# Side-chain changes in a nanobody against a PTS EIIB protein

The target was a PTS EIIB type-2 domain-containing protein from Gammaproteobacteria: MLKIRTVCSNGLGSSLMCATKVKKICATHGIEADVAQCAFSEAPAEKADLYLTMADMASDLAAQGFKALAIRSYTNATKLEEDILPTLLELKNK

The starting binder was this nanobody, numbered sequentially along its chain: DVQLVESGGGLVQAGGSLGLSCAASGTIGSIFLAGWYRQAPGKQREMVATSFSNGQTVYADSAKGRFTISRDNAKNTVYLQMNSLKPEDTAVYYCNYEFRRGDEISPQYWGQGTQVTVSS

Computed backbone of the complex, before any changes:
Amino acid sequence: MLKIRTVCSNGLGSSLMCATKVKKICATHGIEADVAQCAFSEAPAEKADLYLTMADMASDLAAQGFKALAIRSYTNATKLEEDILPTLLELKNK
Amino acid sequence: DVQLVESGGGLVQAGGSLGLSCAASGTIGSIFLAGWYRQAPGKQREMVATSFSNGQTVYADSAKGRFTISRDNAKNTVYLQMNSLKPEDTAVYYCNYEFRRGDEISPQYWGQGTQVTVSS
Repeated sequence: MLKIRTVCSNGLGSSLMCATKVKKICATHGIEADVAQCAFSEAPAEKADLYLTMADMASDLAAQGFKALAIRSYTNATKLEEDILPTLLELKNK
Repeated sequence: DVQLVESGGGLVQAGGSLGLSCAASGTIGSIFLAGWYRQAPGKQREMVATSFSNGQTVYADSAKGRFTISRDNAKNTVYLQMNSLKPEDTAVYYCNYEFRRGDEISPQYWGQGTQVTVSS
């Protein structure tokens, strides 16, 4: 089961909407995942398998040694699926 | 609407090769992905290979190095070349497509499946 966290700086509703869309993408493609939103300050403590967030925060998390993927939009379902699905399929069994 | 037709299945000896194809017809639009799944009796359907419209490909670990996915966009057809086949590759193989429709990606479309049987 993959642990996935959608990250925003201060708990904007967008990261929760993003988590909901990521859950749907995972379910549609048979990917078992624990998807939830978290604030950027909380992200390191989550020790997730994958962080999904905007480019600046993704770079910061990557600098801390975490696997982070920059997304273009928290809420656009098409852009989100395009940005994340290849990585999700690669990670599915780990 | 969209119809998918797989072909190329059959019986082959272990170590052999098969090529599968899946043609999409109807109101196709813009392809987002085309890929192959398989399901053996009593097992869950599993991804084998997926080709994305941007050129990325993803393979299941069980397929890497042995299977190759490719596409012919002019014919709206996805292919799976399967080499070094093993008895555990025995399954019904299903192609699938997802299409870009405006600001949404379509539901998954599935073929009816083609049987691949690998004998020892």

All structures and binding effects here came from computation, and none was measured.

Design 1. We begin with R100K, in the binder's CDR3 loop, where Arg100 lay against the target's Thr78 and formed a salt bridge with its Glu82. The change was expected to leave binding about as it was, and the starting design remained the baseline. Lysine kept both contacts, which suggests that either long, positive side chain could serve here.

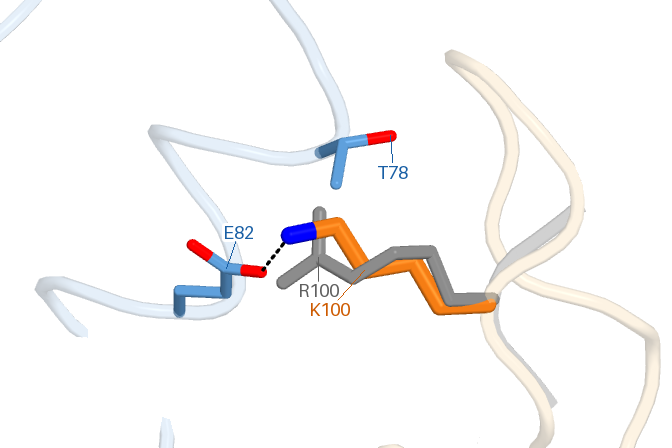
R100K beside target Thr78 and Glu82, with the old side chain in gray, the new one in orange and target residues in blue. The close-ups each come from a single predicted structure, whose polar contacts are dashed; the text goes by what most predictions agree on, which may be fewer bonds.

Design 2. V58F put an aromatic ring in CDR2, where Val58 had rested against the target's Pro86, Leu89 and Glu90. In this variant, the predicted interaction was greatly weakened, and valine stayed. No reliable bound arrangement emerged, so we can only suspect that the ring was too bulky.

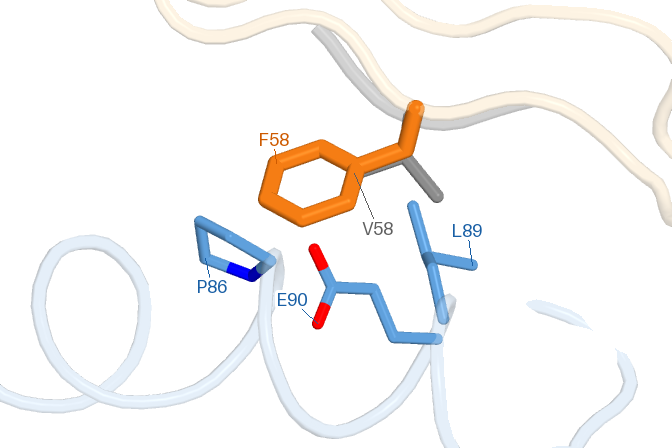
V58F laid onto the baseline pose, with target Pro86, Leu89 and Glu90.

Design 3. E104F replaced a CDR3 glutamate whose backbone made a hydrogen bond to the target's Thr78. With this change, the binder was expected to bind about as tightly, and the baseline stood. Phe104 only grazed Thr78, so neither the glutamate side chain nor that hydrogen bond seemed to matter much.

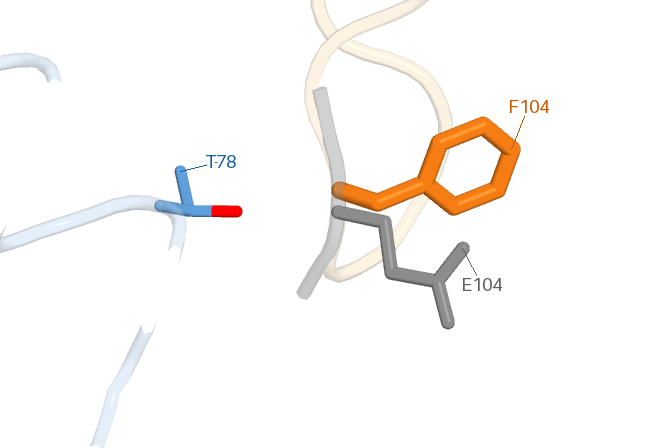
E104F beside target Thr78.

Design 4. F32G removed a CDR1 ring that lay across the target's Glu81, Glu82 and Leu85. Under this change, the computed affinity moved sharply downward, and Phe32 was kept. The variant could not be placed on the target with confidence. Glycine presumably gave up a broad contact with the helix, and it may also have loosened the loop.

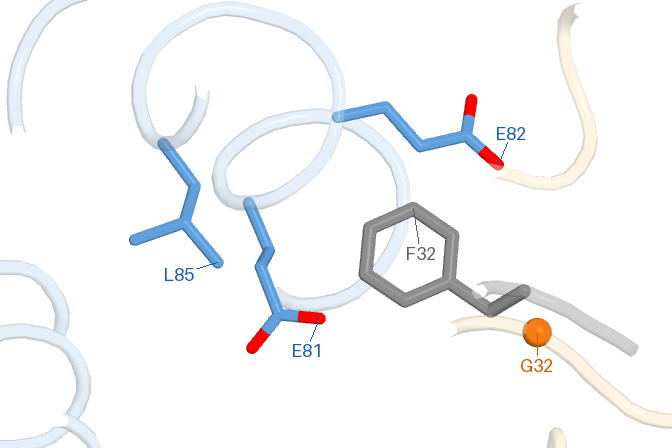
F32G with target Glu81, Glu82 and Leu85.

Design 5. I105M exchanged a branched CDR3 side chain, in contact with the target's Thr78 and Glu81, for a longer, more flexible one. After the change, the predicted affinity was higher, and this design became the baseline. Met105 touched the same residues, but its neighbors adjusted. The binder's Arg100 now also pressed against target Glu82, its Gln108 traded packing on target Thr28 for a hydrogen bond to that residue's backbone, and its Glu104 lost the bond to Thr78. Methionine may have let the loop settle more comfortably.

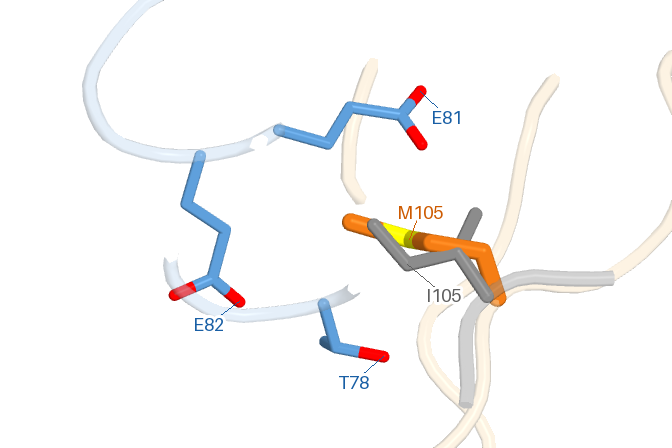
I105M with target Thr78, Glu81 and Glu82.

Design 6. F52I took us back to CDR2, where Phe52 covered the target's Leu85, Pro86 and Leu89. The change was expected to weaken binding severely and was dropped. There was no dependable pose to inspect, but a smaller, branched side chain plausibly covered less of this hydrophobic patch.

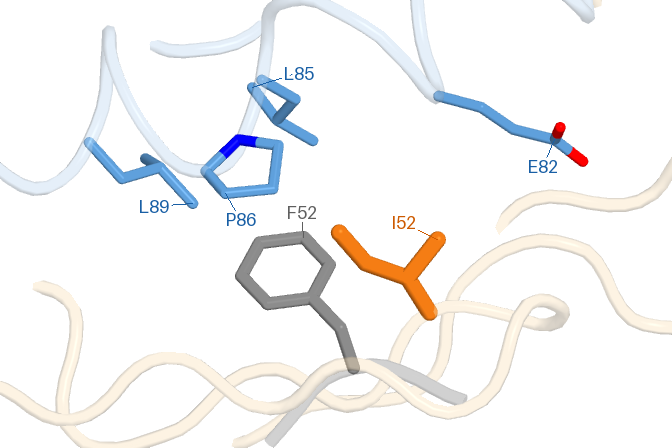
F52I with target Glu82, Leu85, Pro86 and Leu89.

Design 7. V58T swapped a methyl group for a hydroxyl where the binder's valine met the target's Pro86, Leu89 and Glu90. In this variant, the modelled interaction was much weaker, and the baseline held. The binder's placement was uncertain. Since threonine has nearly the shape of valine, the likely cost was a polar group in a largely nonpolar contact.

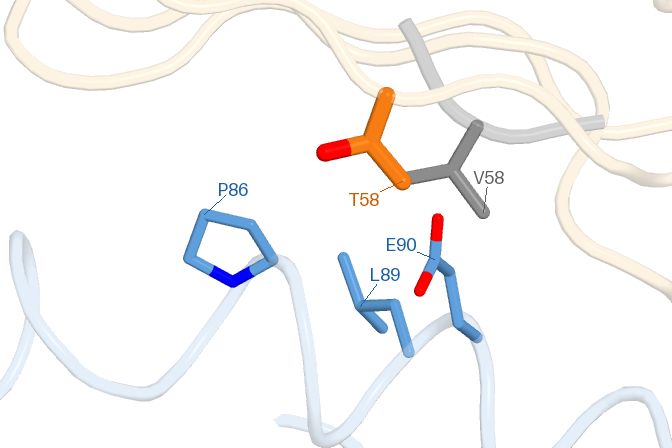
V58T with target Pro86, Leu89 and Glu90.

Design 8. F52M put a flexible chain in place of the binder's ring on target Leu85, Pro86 and Leu89. With it, the binder was expected to bind far less tightly, so it was set aside. Met52 touched target Glu82, Leu85 and Pro86 but missed Leu89. The binder's Phe32 also lost Leu85, and its Val58 lost Leu89 and Glu90. New contacts, including hydrogen bonds from binder Gln56 to the backbone of target Glu82 and from binder Gln108 to target His29, apparently could not repay the lost packing.

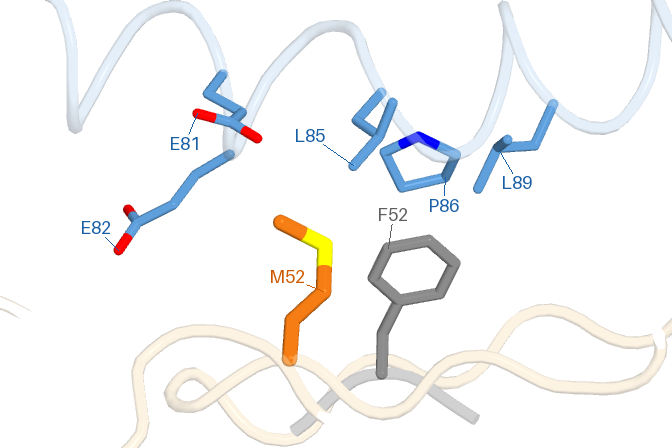
F52M with target Glu81, Glu82, Leu85, Pro86 and Leu89.

Design 9. F52L tried leucine where the binder's Phe52 spanned target Leu85, Pro86 and Leu89. Under this change, the predicted affinity fell steeply, and phenylalanine stayed. Leu52 reached only Pro86. The binder's Met105 and Gln108 picked up target Ile25 and Thr28, but its Phe32, Val58 and Arg100 each lost some packing. Being hydrophobic was evidently not enough at this position.

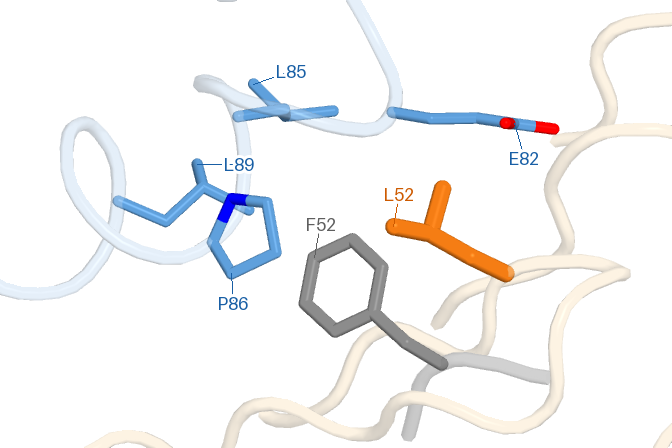
F52L with target Glu82, Leu85, Pro86 and Leu89.

Design 10. V58A trimmed the binder's valine that touched target Pro86, Leu89 and Glu90. After the change, the computed affinity was lower, and the baseline was retained. Ala58 touched only Glu90, which also gained a salt bridge from the binder's Lys64. That charge pair probably did not make up for losing the contacts with Pro86 and Leu89.

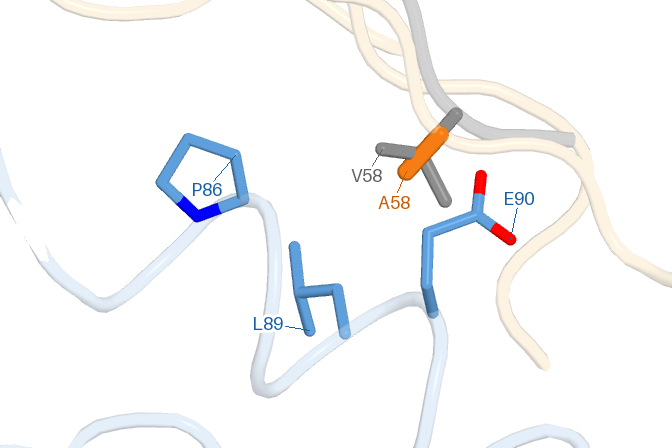
V58A with target Pro86, Leu89 and Glu90.

Design 11. F52H placed a smaller, polar ring where the binder's phenylalanine met target Leu85, Pro86 and Leu89. It was expected to weaken binding greatly and was not carried forward. The complex was too uncertain to read contacts from, though histidine's nitrogens would likely be poor partners for such a greasy surface.

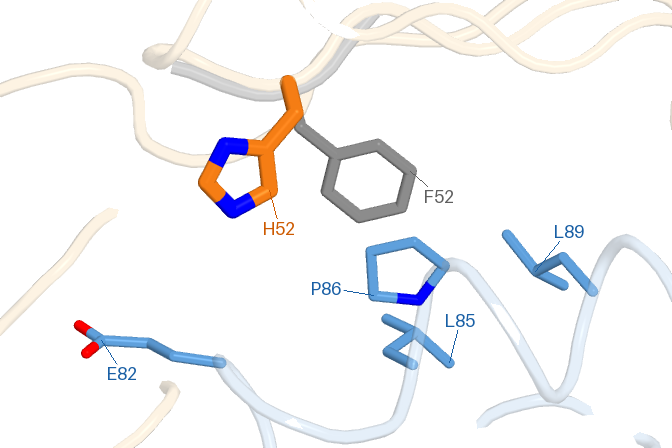
F52H laid onto the baseline pose, with target Glu82, Leu85, Pro86 and Leu89.

Design 12. E98G removed a CDR3 glutamate that leaned on and hydrogen-bonded to the target's His29, while sitting near the like charge of its Glu81. In this variant, the predicted interaction was weakened, and the change was dropped. Gly98 made no lasting contact, and the binder's Gln108 lost its bond to the backbone of target Thr28. The backbone of binder Gly102 now bonded to target Thr78, and binder Met105 reached target Lys24 and Ile25. Any relief from repulsion seems to have been outweighed by lost contacts or a looser loop.

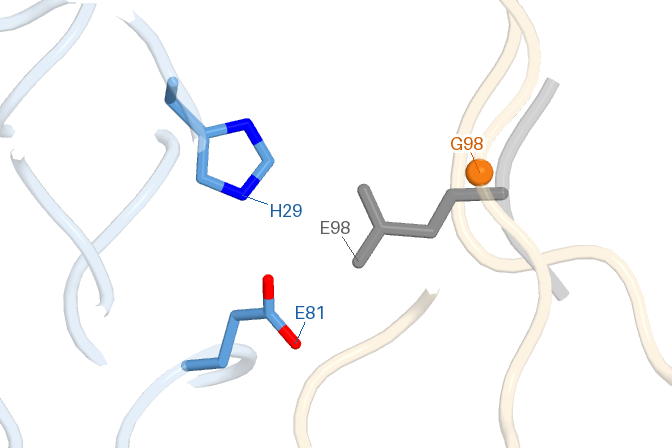
E98G with target His29 and Glu81.

Design 13. V58M lengthened the binder's side chain against target Pro86, Leu89 and Glu90 while keeping it nonpolar. With this change, the binder was expected to bind much less tightly, and valine remained. No trustworthy pose was found. Perhaps the longer chain had no room where compact valine had fitted.

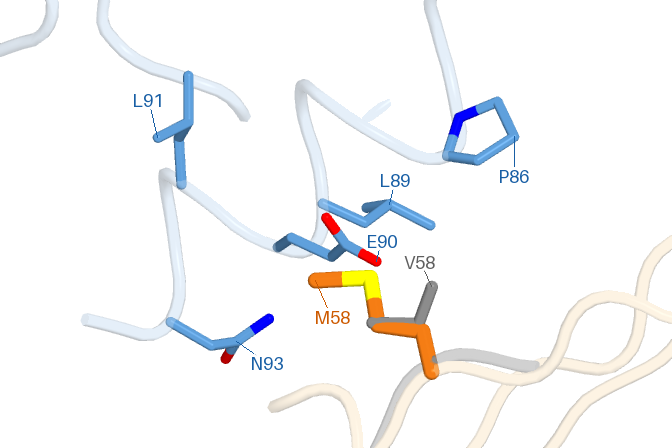
V58M laid onto the baseline pose, with target Pro86, Leu89, Glu90, Leu91 and Asn93.

Design 14. V58Y brought a large ring with a hydroxyl to the same valine's place beside target Pro86, Leu89 and Glu90. Under this change, the modelled affinity moved far downward, and the baseline stood. The binding geometry was unresolved, but as with phenylalanine, excess bulk was a reasonable explanation.

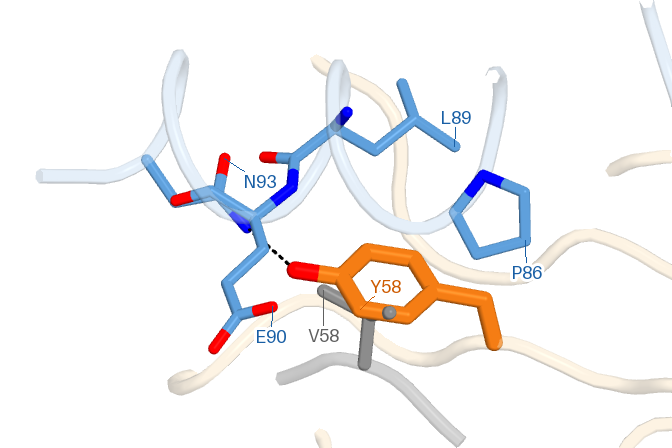
V58Y with target Pro86, Leu89, Glu90 and Asn93.

Design 15. E98R reversed the charge of the binder's Glu98, which bonded to target His29 and lay close to target Glu81. After the change, the predicted affinity was higher, and E98R joined I105M in the baseline. Arg98 gave up His29 but lay along Glu81 and formed a salt bridge with it. The gain most likely came from turning a repulsion into an attraction, where glycine had merely removed it.

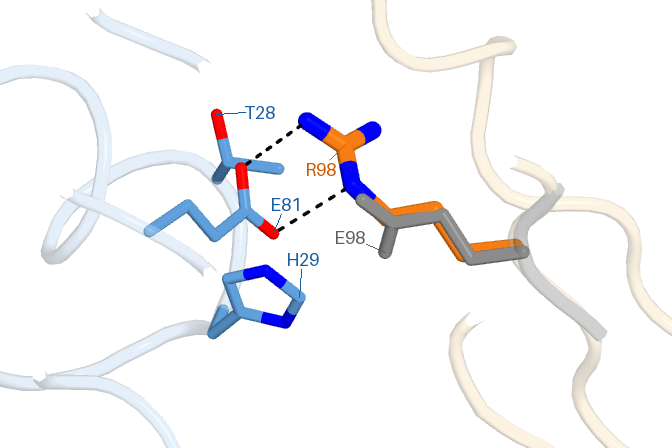
E98R with target Thr28, His29 and Glu81.

Design 16. R98Y replaced that arginine, paired with the target's Glu81, with an uncharged aromatic residue. This was expected to weaken binding considerably, so Arg98 stayed. The variant had no convincing bound pose. Tyrosine cannot form the salt bridge, and its rigid ring may also have fitted poorly.

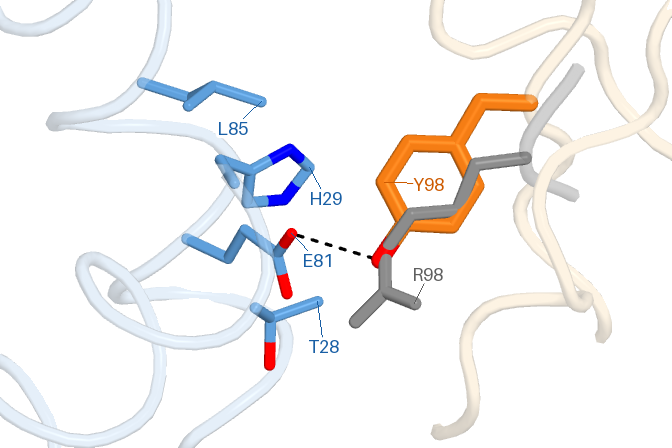
R98Y with target Thr28, His29, Glu81 and Leu85.

Design 17. F52V put a short, branched residue in place of the binder's ring over target Leu85, Pro86 and Leu89. In this variant, the computed interaction was greatly weakened, and the baseline held. Val52 touched only Pro86. The binder's Leu33 gained contact with target Leu85, but apparently could not stand in for the ring.

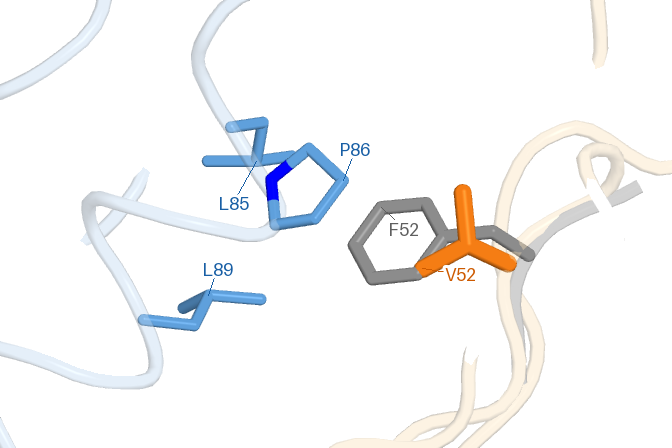
F52V with target Leu85, Pro86 and Leu89.

Design 18. F52I returned, now on the E98R/I105M baseline, where Phe52 still covered target Leu85, Pro86 and Leu89. With it, the binder was again expected to bind far less tightly, and it was not kept. Ile52 held Leu85 and Pro86 but missed Leu89, while the binder's Arg100 and Met105 lost their packing against target Glu82. Every replacement at position 52 with a readable pose had lost Leu89, which suggests that the ring's reach mattered.

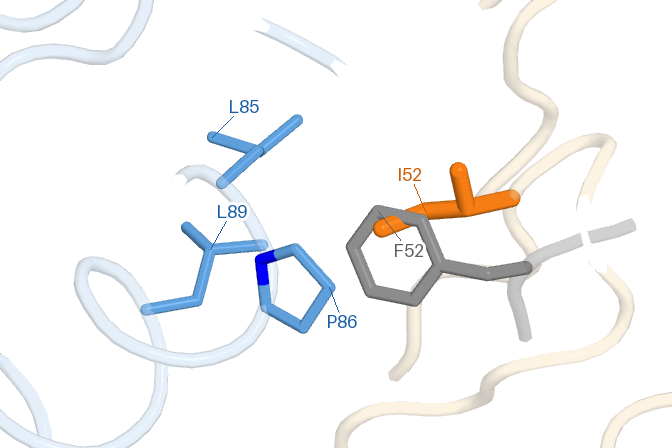
F52I with target Leu85, Pro86 and Leu89.

The best design overall was E98R/I105M. It was predicted to bind far better than the starting nanobody, with moderate confidence in the modelled interface.

Its sequence was: DVQLVESGGGLVQAGGSLGLSCAASGTIGSIFLAGWYRQAPGKQREMVATSFSNGQTVYADSAKGRFTISRDNAKNTVYLQMNSLKPEDTAVYYCNYRFRRGDEMSPQYWGQGTQVTVSS

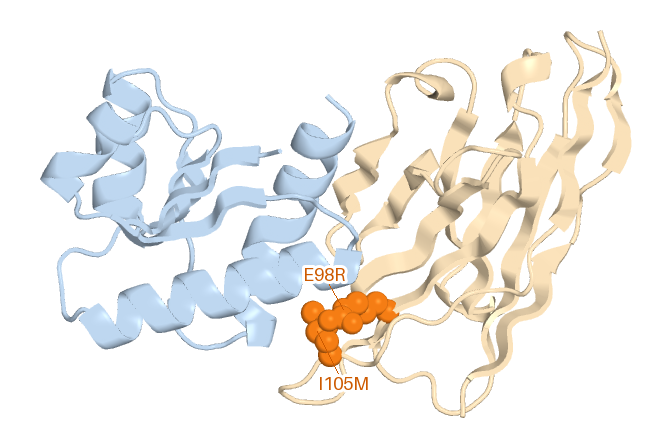
The whole final complex, with the target in pale blue, the binder in pale orange and the E98R/I105M side chains as orange spheres.

So what did this target want from a binder? The predictions favored close nonpolar packing on the target's helical patch of Leu85, Pro86 and Leu89. The binder supplied it through Phe32, Phe52 and Val58, with further contacts from Thr50 and Gln56. Position 52 preferred phenylalanine to every aliphatic residue tried and to histidine. Position 58 preferred compact, nonpolar valine to smaller, larger and more polar alternatives. Position 32 favored keeping its ring, although only glycine was tried there.

Beside that patch, the predictions favored positive side chains facing the target's Glu81 and Glu82: arginine at binder position 98, and arginine or lysine at 100. They also preferred flexible methionine to isoleucine at 105, while position 104 tolerated a very different residue. The things to avoid were removing either phenylalanine ring, altering the size or polarity of Val58, and facing the target's Glu81 with glutamate, glycine or tyrosine at binder position 98.